# Mutations in a minibinder against a peptidase S9 domain

The target is a peptidase S9 prolyl oligopeptidase catalytic domain-containing protein from Pseudomonadota.

Target sequence: MWGVSLGGYYAPRATAYERRIRACIALSGPFEWKEIWGTLPLLTREAFRVRSHCISEADALKNAASLSMKDAAVKIACPIFIVTGREDRLVPASHAERLAKAVSGPVELLIVEDGGHNANNRPYRYRSRTADWLAGQLGLPRI

Starting binder sequence: MERSLADFLGRLDAGIVLPDGTIYVLSESAEDGQAIYDALKRLAPDLKVKVFRNPEDFFEEIRRN

The two are predicted to dock like this:
Amino acid sequence: MWGVSLGGYYAPRATAYERRIRACIALSGPFEWKEIWGTLPLLTREAFRVRSHCISEADALKNAASLSMKDAAVKIACPIFIVTGREDRLVPASHAERLAKAVSGPVELLIVEDGGHNANNRPYRYRSRTADWLAGQLGLPRI
Amino acid sequence: MERSLADFLGRLDAGIVLPDGTIYVLSESAEDGQAIYDALKRLAPDLKVKVFRNPEDFFEEIRRN
């Protein structure tokens, strides 16, 4: 319904403010929602408007403009693995690059060169890397 | 050569690891969520894994714990 990864934004944001979180994986999350608003499909903007209980698109934009990792990213001190597709037409890969640059802790950024949003068209380009990373965070053998 | 475990992980939207090693996984596809759960339990049977399909439930569980 949304078309844009809510988990890719909210998991890093939760990690910034919930200190007990020890590691985070996030796919294709916007760094700054207002920057992508004008390029989102009409159905995606309408879905945001409805879920945020806004009467107008202008109100929906105001709500979306408040969704930013600008102040939160620096608070992320635990390891984070960020995945994005180079060809992501919904959330440009620069958003993942900005997040990776802004976090305070260890960061790994995987850009799938021929991948779209959430790299869903190229699942084998990132799954082994994310699995190995996760195993490392859990103290398990590499796979 | 051993098959990559990534072939069985399914699509992950987000994941976090808690201090006791518990993993919360968000996957809005029930099929992909089950695949991730099965792969993680196969890798480490004692691993505590909770899978969420709904982002709001995922964030509420993080806040509560």

All structures and binding outcomes here are computer predictions, not measurements.

Design 1. The binder mutations p.Ala6Met/p.Ile62Arg are predicted to destabilize the complex greatly relative to the start. Ala6, in helix 1, originally rests against target Arg127, while Ile62, in helix 3, meets target Ala14 and Glu18. The variant cannot be placed reliably, so crowding by methionine or a misplaced arginine charge are only possibilities.

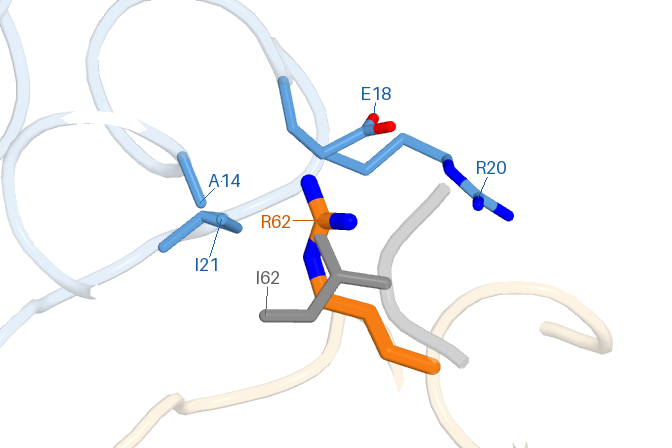
p.Ile62Arg near target Ala14, Glu18 and Arg20, with the old side chain gray, the new one orange and target residues blue. Here and below, any dashes link polar atoms that lie close in one sampled model; the discussion ignores those that don't recur across predictions.

Design 2. With p.Arg11Glu/p.Asn65Glu, the starting sequence becomes a much poorer predicted binder. Arg11 in helix 1 normally touches target Asn120, and the terminal Asn65 hydrogen-bonds to target Arg20 through backbone atoms. Both mutations add negative charge, but no dependable pose emerges to show whether that matters.

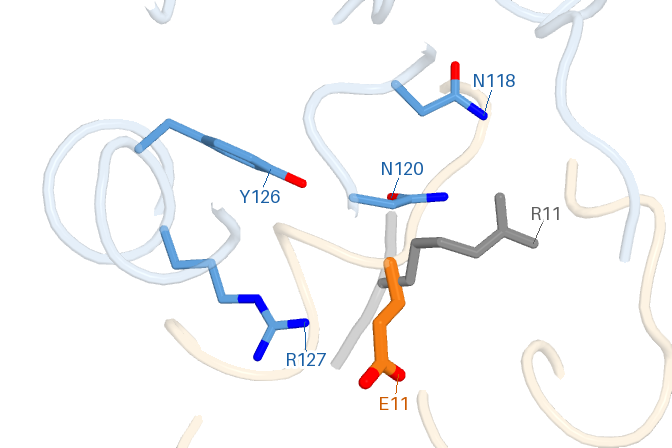
p.Arg11Glu near target Asn118, Asn120, Tyr126 and Arg127.

Design 3. Introducing p.Leu5Met/p.Val17Pro into the start is computed to be highly unfavorable. Leu5 in helix 1 contacts target Ile143, and Val17 in strand 1 pairs its backbone with target Arg22 and Ala23. The new binding mode is uncertain. Proline lacks the amide hydrogen used in strand pairing, making it the likelier cause, though its effect is not isolated.

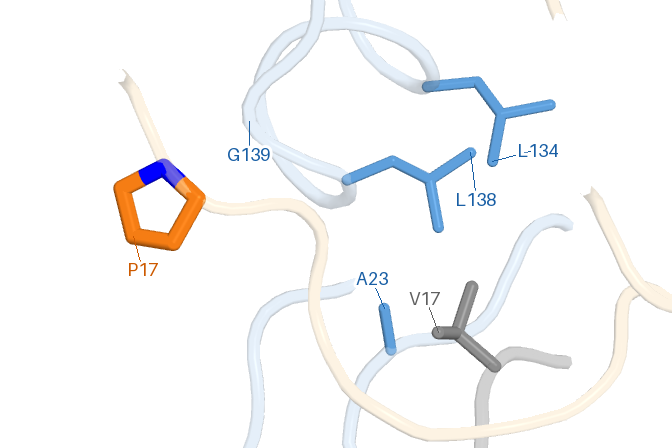
p.Val17Pro, with the variant overlaid on the earlier pose, near target Ala23, Leu134 and Leu138.

Design 4. The pair p.Asp7Phe/p.Leu9Met is predicted to stabilize the complex greatly, replacing the start as the best design so far. Both sites lie in helix 1. Where Leu9 contacts target Ala131, Met9 reaches target Arg127, Thr130, Ala131 and Leu134, suggesting that its longer, flexible chain fits this surface better. Position 7 exchanges contact with target Tyr124 for Arg127. Binder Gly10 and Asn54 also gain hydrogen bonds to target Tyr126 and Arg51, respectively.

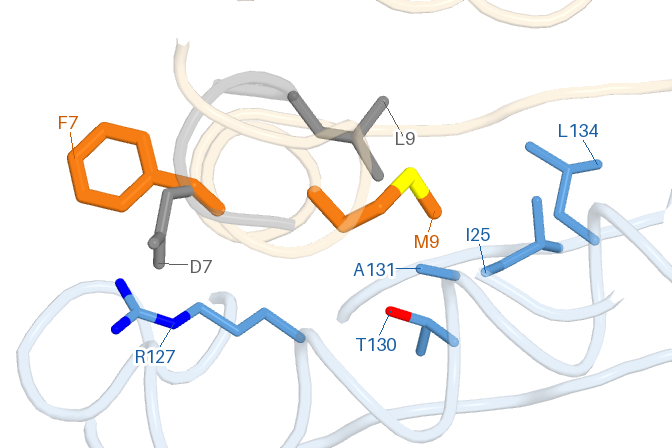
p.Asp7Phe/p.Leu9Met, with the old binder overlaid on the new pose, near target Arg127, Thr130, Ala131 and Leu134.

Design 5. Adding p.Leu47Tyr/p.Ile62Pro gives a far poorer predicted binder than design 4. The loop residue Leu47 had nestled against target Leu138, and Ile62 against target Ala14 and Glu18. Tyrosine may be too bulky and proline may distort helix 3, but the pose is too uncertain to tell.

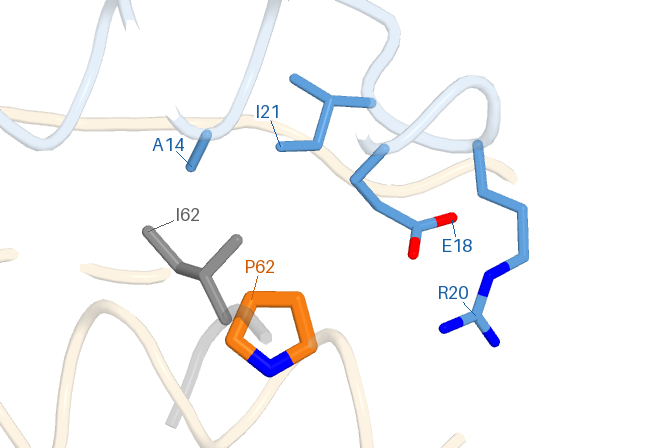
p.Ile62Pro near target Ala14, Glu18, Arg20 and Ile21.

Design 6. The mutations p.Gly15Arg/p.Leu43Gln are computed to be very unfavorable against design 4, and no credible arrangement is found. Gly15 in strand 1 had paired with the backbone of target Ile25, where a large side chain may lack room. Leu43 in helix 2 had covered target Leu140 and Ile143, nonpolar partners that glutamine probably suits less well.

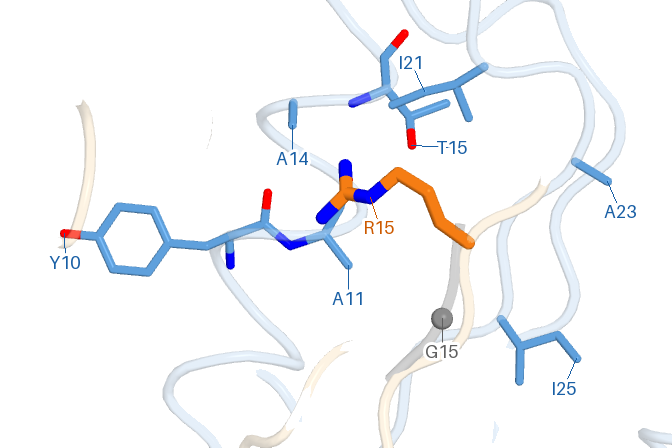
p.Gly15Arg near target Ala11, Ala14, Ala23 and Ile25.

Design 7. A large destabilization is predicted when p.Ala6Asp/p.Asn65Tyr is added to design 4. Ala6 only grazes target Arg127, Ser128 and Ala131, and the bond from Asn65 to target Arg20 involves backbone. These modest contacts do not explain the result, and the variant has no trustworthy pose.

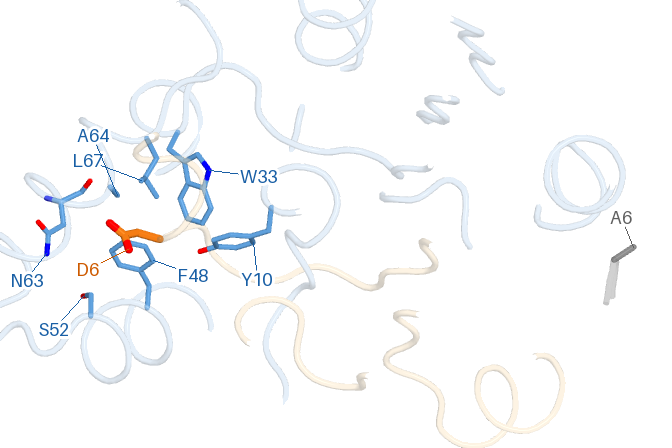
p.Ala6Asp, with the variant overlaid on the earlier pose, shown with target Tyr10, Trp33, Phe48 and Ser52.

Design 8. The combination p.Ala6Ser/p.Phe7Asp leaves predicted binding about unchanged, and design 4 is retained. Ser6 brushes the same residues as alanine. The restored Asp7 replaces the ring's contact with a salt bridge to target Arg127, while the hydrogen bonds gained by binder Gly10 and Asn54 disappear. Since phenylalanine can be removed at little cost, Met9 probably supplies most of the gain in design 4, unless Ser6 compensates.

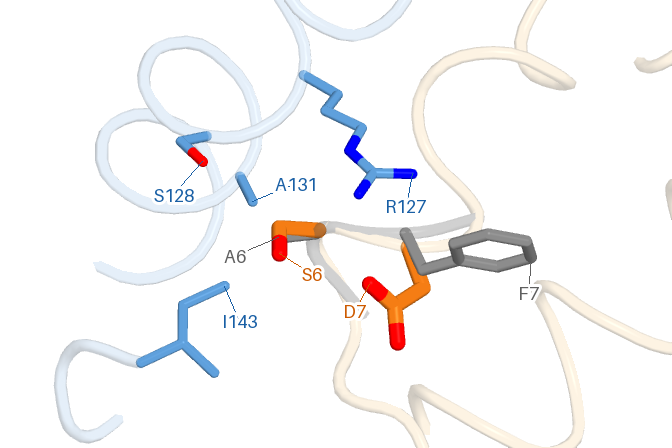
p.Ala6Ser/p.Phe7Asp near target Arg127, Ser128 and Ala131.

Design 9. With p.Asp13Gln/p.Phe59Glu, design 4 becomes a better predicted binder, and this variant is now the best design so far. Gln13 in strand 1 keeps the backbone pairing with target Leu27 and the hydrogen bond to target Ser5, but loses the bond to target Asn118. Glu59 in helix 3 still meets target Tyr10, giving up the phenylalanine's contacts with target Arg13 and Ala14. These losses do not explain the gain. Removing a partly buried charge at 13 could help, but neither mutation is tested alone.

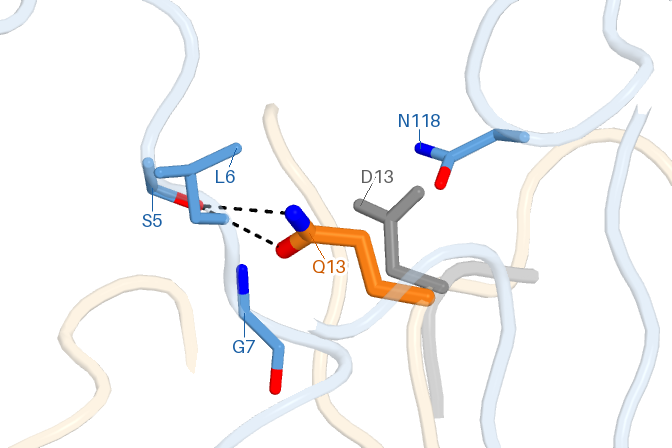
p.Asp13Gln near target Ser5, Leu6, Gly7 and Asn118.

Design 10. The loop mutations p.Pro19Glu/p.Asn54Asp are predicted to destabilize the complex relative to design 9. Glu19 keeps the proline's contact with target Arg20 and adds backbone pairing to it. Asp54 turns a glancing contact with target Arg51 into a salt bridge. However, binder Gln13 loses its bond to target Ser5, and binder Glu56 and Phe58 lose close contact with target Arg51 and Tyr10, respectively. These losses may outweigh the new bonds.

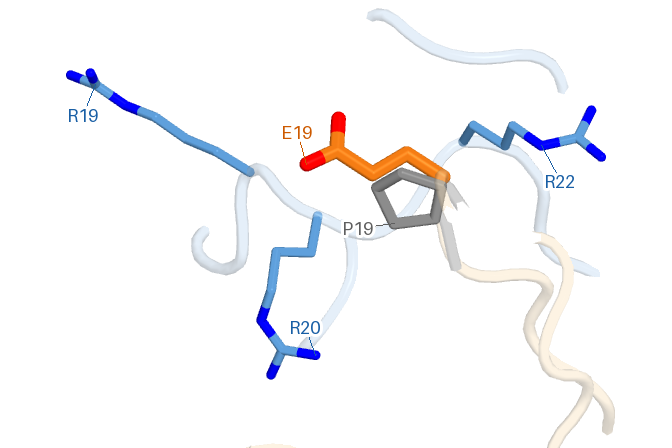
p.Pro19Glu near target Arg19, Arg20 and Arg22.

Design 11. Applying p.Ala44Ser/p.Phe58Leu to design 9 is computed to be unfavorable. Ser44, in a loop, touches target Leu140 just as alanine does. In helix 3, however, Phe58 lies against target Tyr10 and Ala11, whereas Leu58 makes no lasting contact. The smaller side chain seems unable to fill the ring's place, although serine may also contribute.

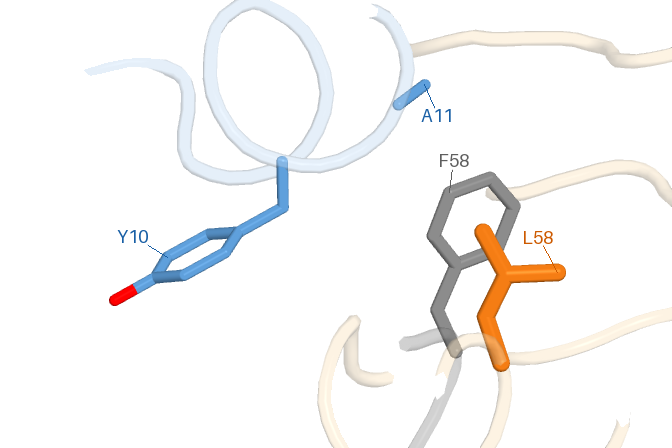
p.Phe58Leu near target Tyr10 and Ala11.

Design 12. The variant p.Gly15Ile/p.Gln34Arg is a much poorer predicted binder than design 9. Position 34 in helix 2 stays clear of the target with either residue. Ile15 preserves backbone pairing with target Ile25 and adds side-chain contact there, but binder Leu5, Met9 and Leu12 lose target Ile143, Leu134 and Ile25, respectively. Together with design 6, this suggests that bulk at 15 disrupts the surrounding fit.

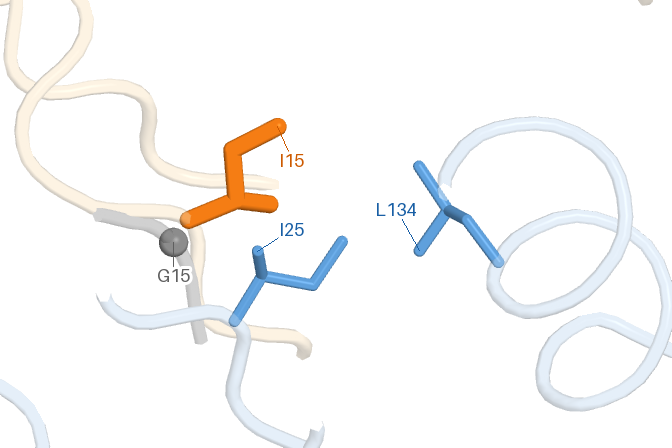
p.Gly15Ile near target Ile25 and Leu134.

Design 13. Combining p.Glu2Leu/p.Pro19Glu is predicted to destabilize the design 9 complex greatly. Near the binder's N terminus, Leu2 reaches target Ala131 and Arg142, where glutamate has no persistent partner. Glu19 again pairs with the backbone of target Arg20. Meanwhile, binder Leu5 and Leu43 both lose target Ile143, so the new contacts may come at the expense of a more useful hydrophobic cluster.

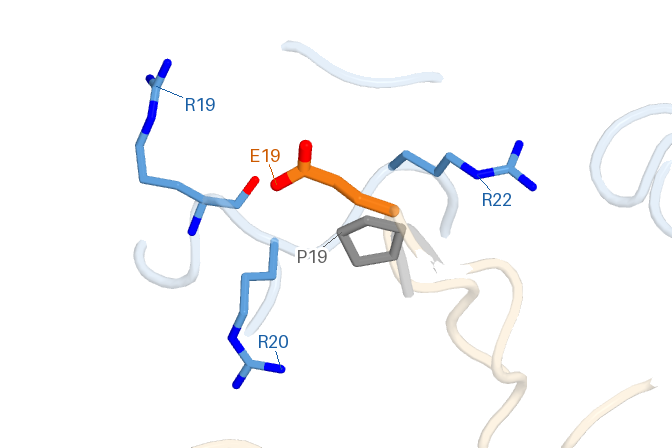
p.Pro19Glu near target Arg19, Arg20 and Arg22.

Design 14. The pairing p.Glu2Leu/p.Asn54Asp yields a poorer predicted binder than design 9. Leu2 again meets target Ala131 and Arg142 while binder Leu5 loses target Ile143, hinting that the leucines compete. Asp54 forms no salt bridge this time, so its attraction to target Arg51 appears unreliable. Binder Ile16 and Phe58 also lose target Ala11 and Tyr10, respectively.

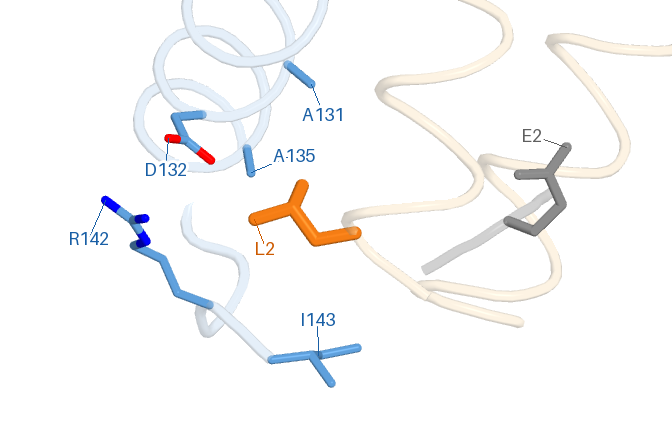
p.Glu2Leu, with the old binder overlaid on the new pose, near target Ala131, Arg142 and Ile143.

Design 15. Against design 9, p.Val17Leu/p.Phe58Met is computed to be unfavorable. Leu17 retains the valine's strand pairing and extends its side-chain contacts to target Arg22 and Gln137. Met58 keeps target Ala11 but loses Tyr10, and binder Ile62 slips from target Ala14. As in design 11, an aliphatic chain appears a weak substitute for the ring, though leucine's lower preference for strands could also matter.

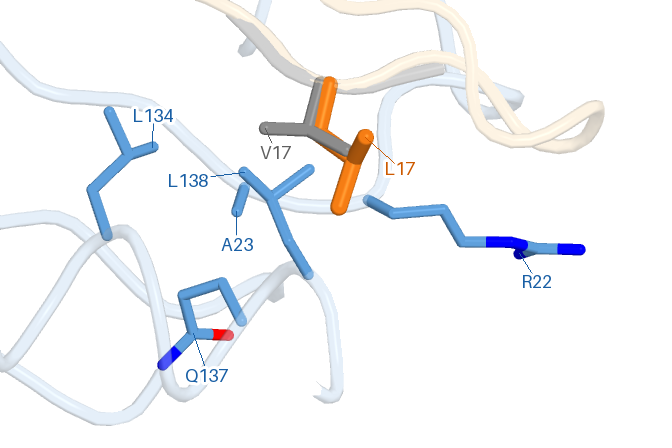
p.Val17Leu near target Arg22, Ala23, Gln137 and Leu138.

Design 16. The mutations p.Leu18Gln/p.Glu56Tyr are predicted to destabilize the complex compared with design 9. Position 18 in strand 1 only skims the target with either residue. In helix 3, Tyr56 contacts target Tyr10 and Arg51 but cannot form the glutamate's salt bridge to Arg51. Binder Phe58 also loses target Tyr10, so the new ring may cost more than it adds.

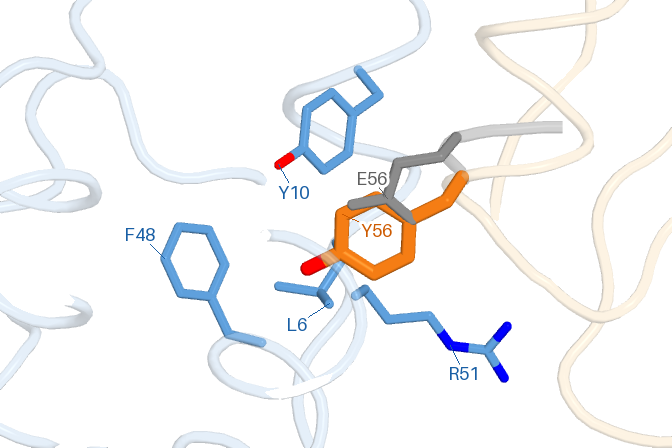
p.Glu56Tyr near target Leu6, Tyr10, Phe48 and Arg51.

Design 9 is the best overall. It carries p.Asp7Phe/p.Leu9Met/p.Asp13Gln/p.Phe59Glu and is a far better predicted binder than the start, with a confidently modelled interface.

Final binder sequence: MERSLAFFMGRLQAGIVLPDGTIYVLSESAEDGQAIYDALKRLAPDLKVKVFRNPEDFEEEIRRN

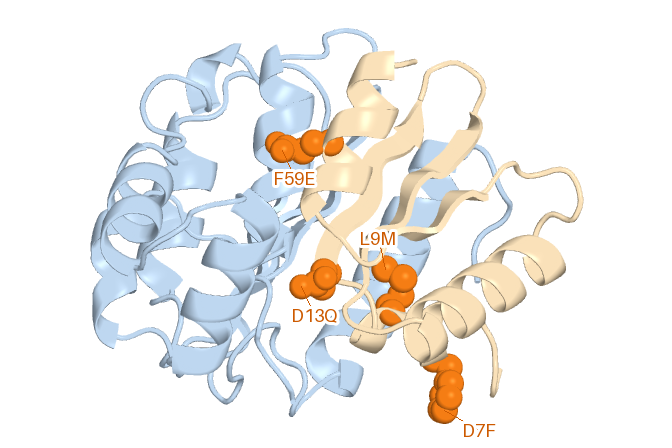
The final complex, with the target pale blue, the binder pale orange and side chains that differ from the start as orange spheres.

The predictions favor a binder whose strand, at residues 13 to 17, pairs with the target backbone between Arg22 and Leu27. Glycine is preferred at 15, with valine at 17 and glutamine at 13 in the best design. On one side, binder Met9 spans the target surface from Arg127 to Leu134, while Leu5, Leu43 and Leu47 provide nonpolar contact around target Leu138, Leu140 and Ile143. On the other, helix 3 appears to need an aromatic ring at 58 against target Tyr10, an acid at 56 for target Arg51, and a nonpolar residue at 62 beside target Ala14. Position 7 accepts phenylalanine or aspartate, and 59 need not be aromatic.

The predictions argue against bulk at 15, proline within the paired strand or helix 3, and added contacts that displace existing hydrophobic ones. Because the mutations come in pairs, each single-position preference remains an inference.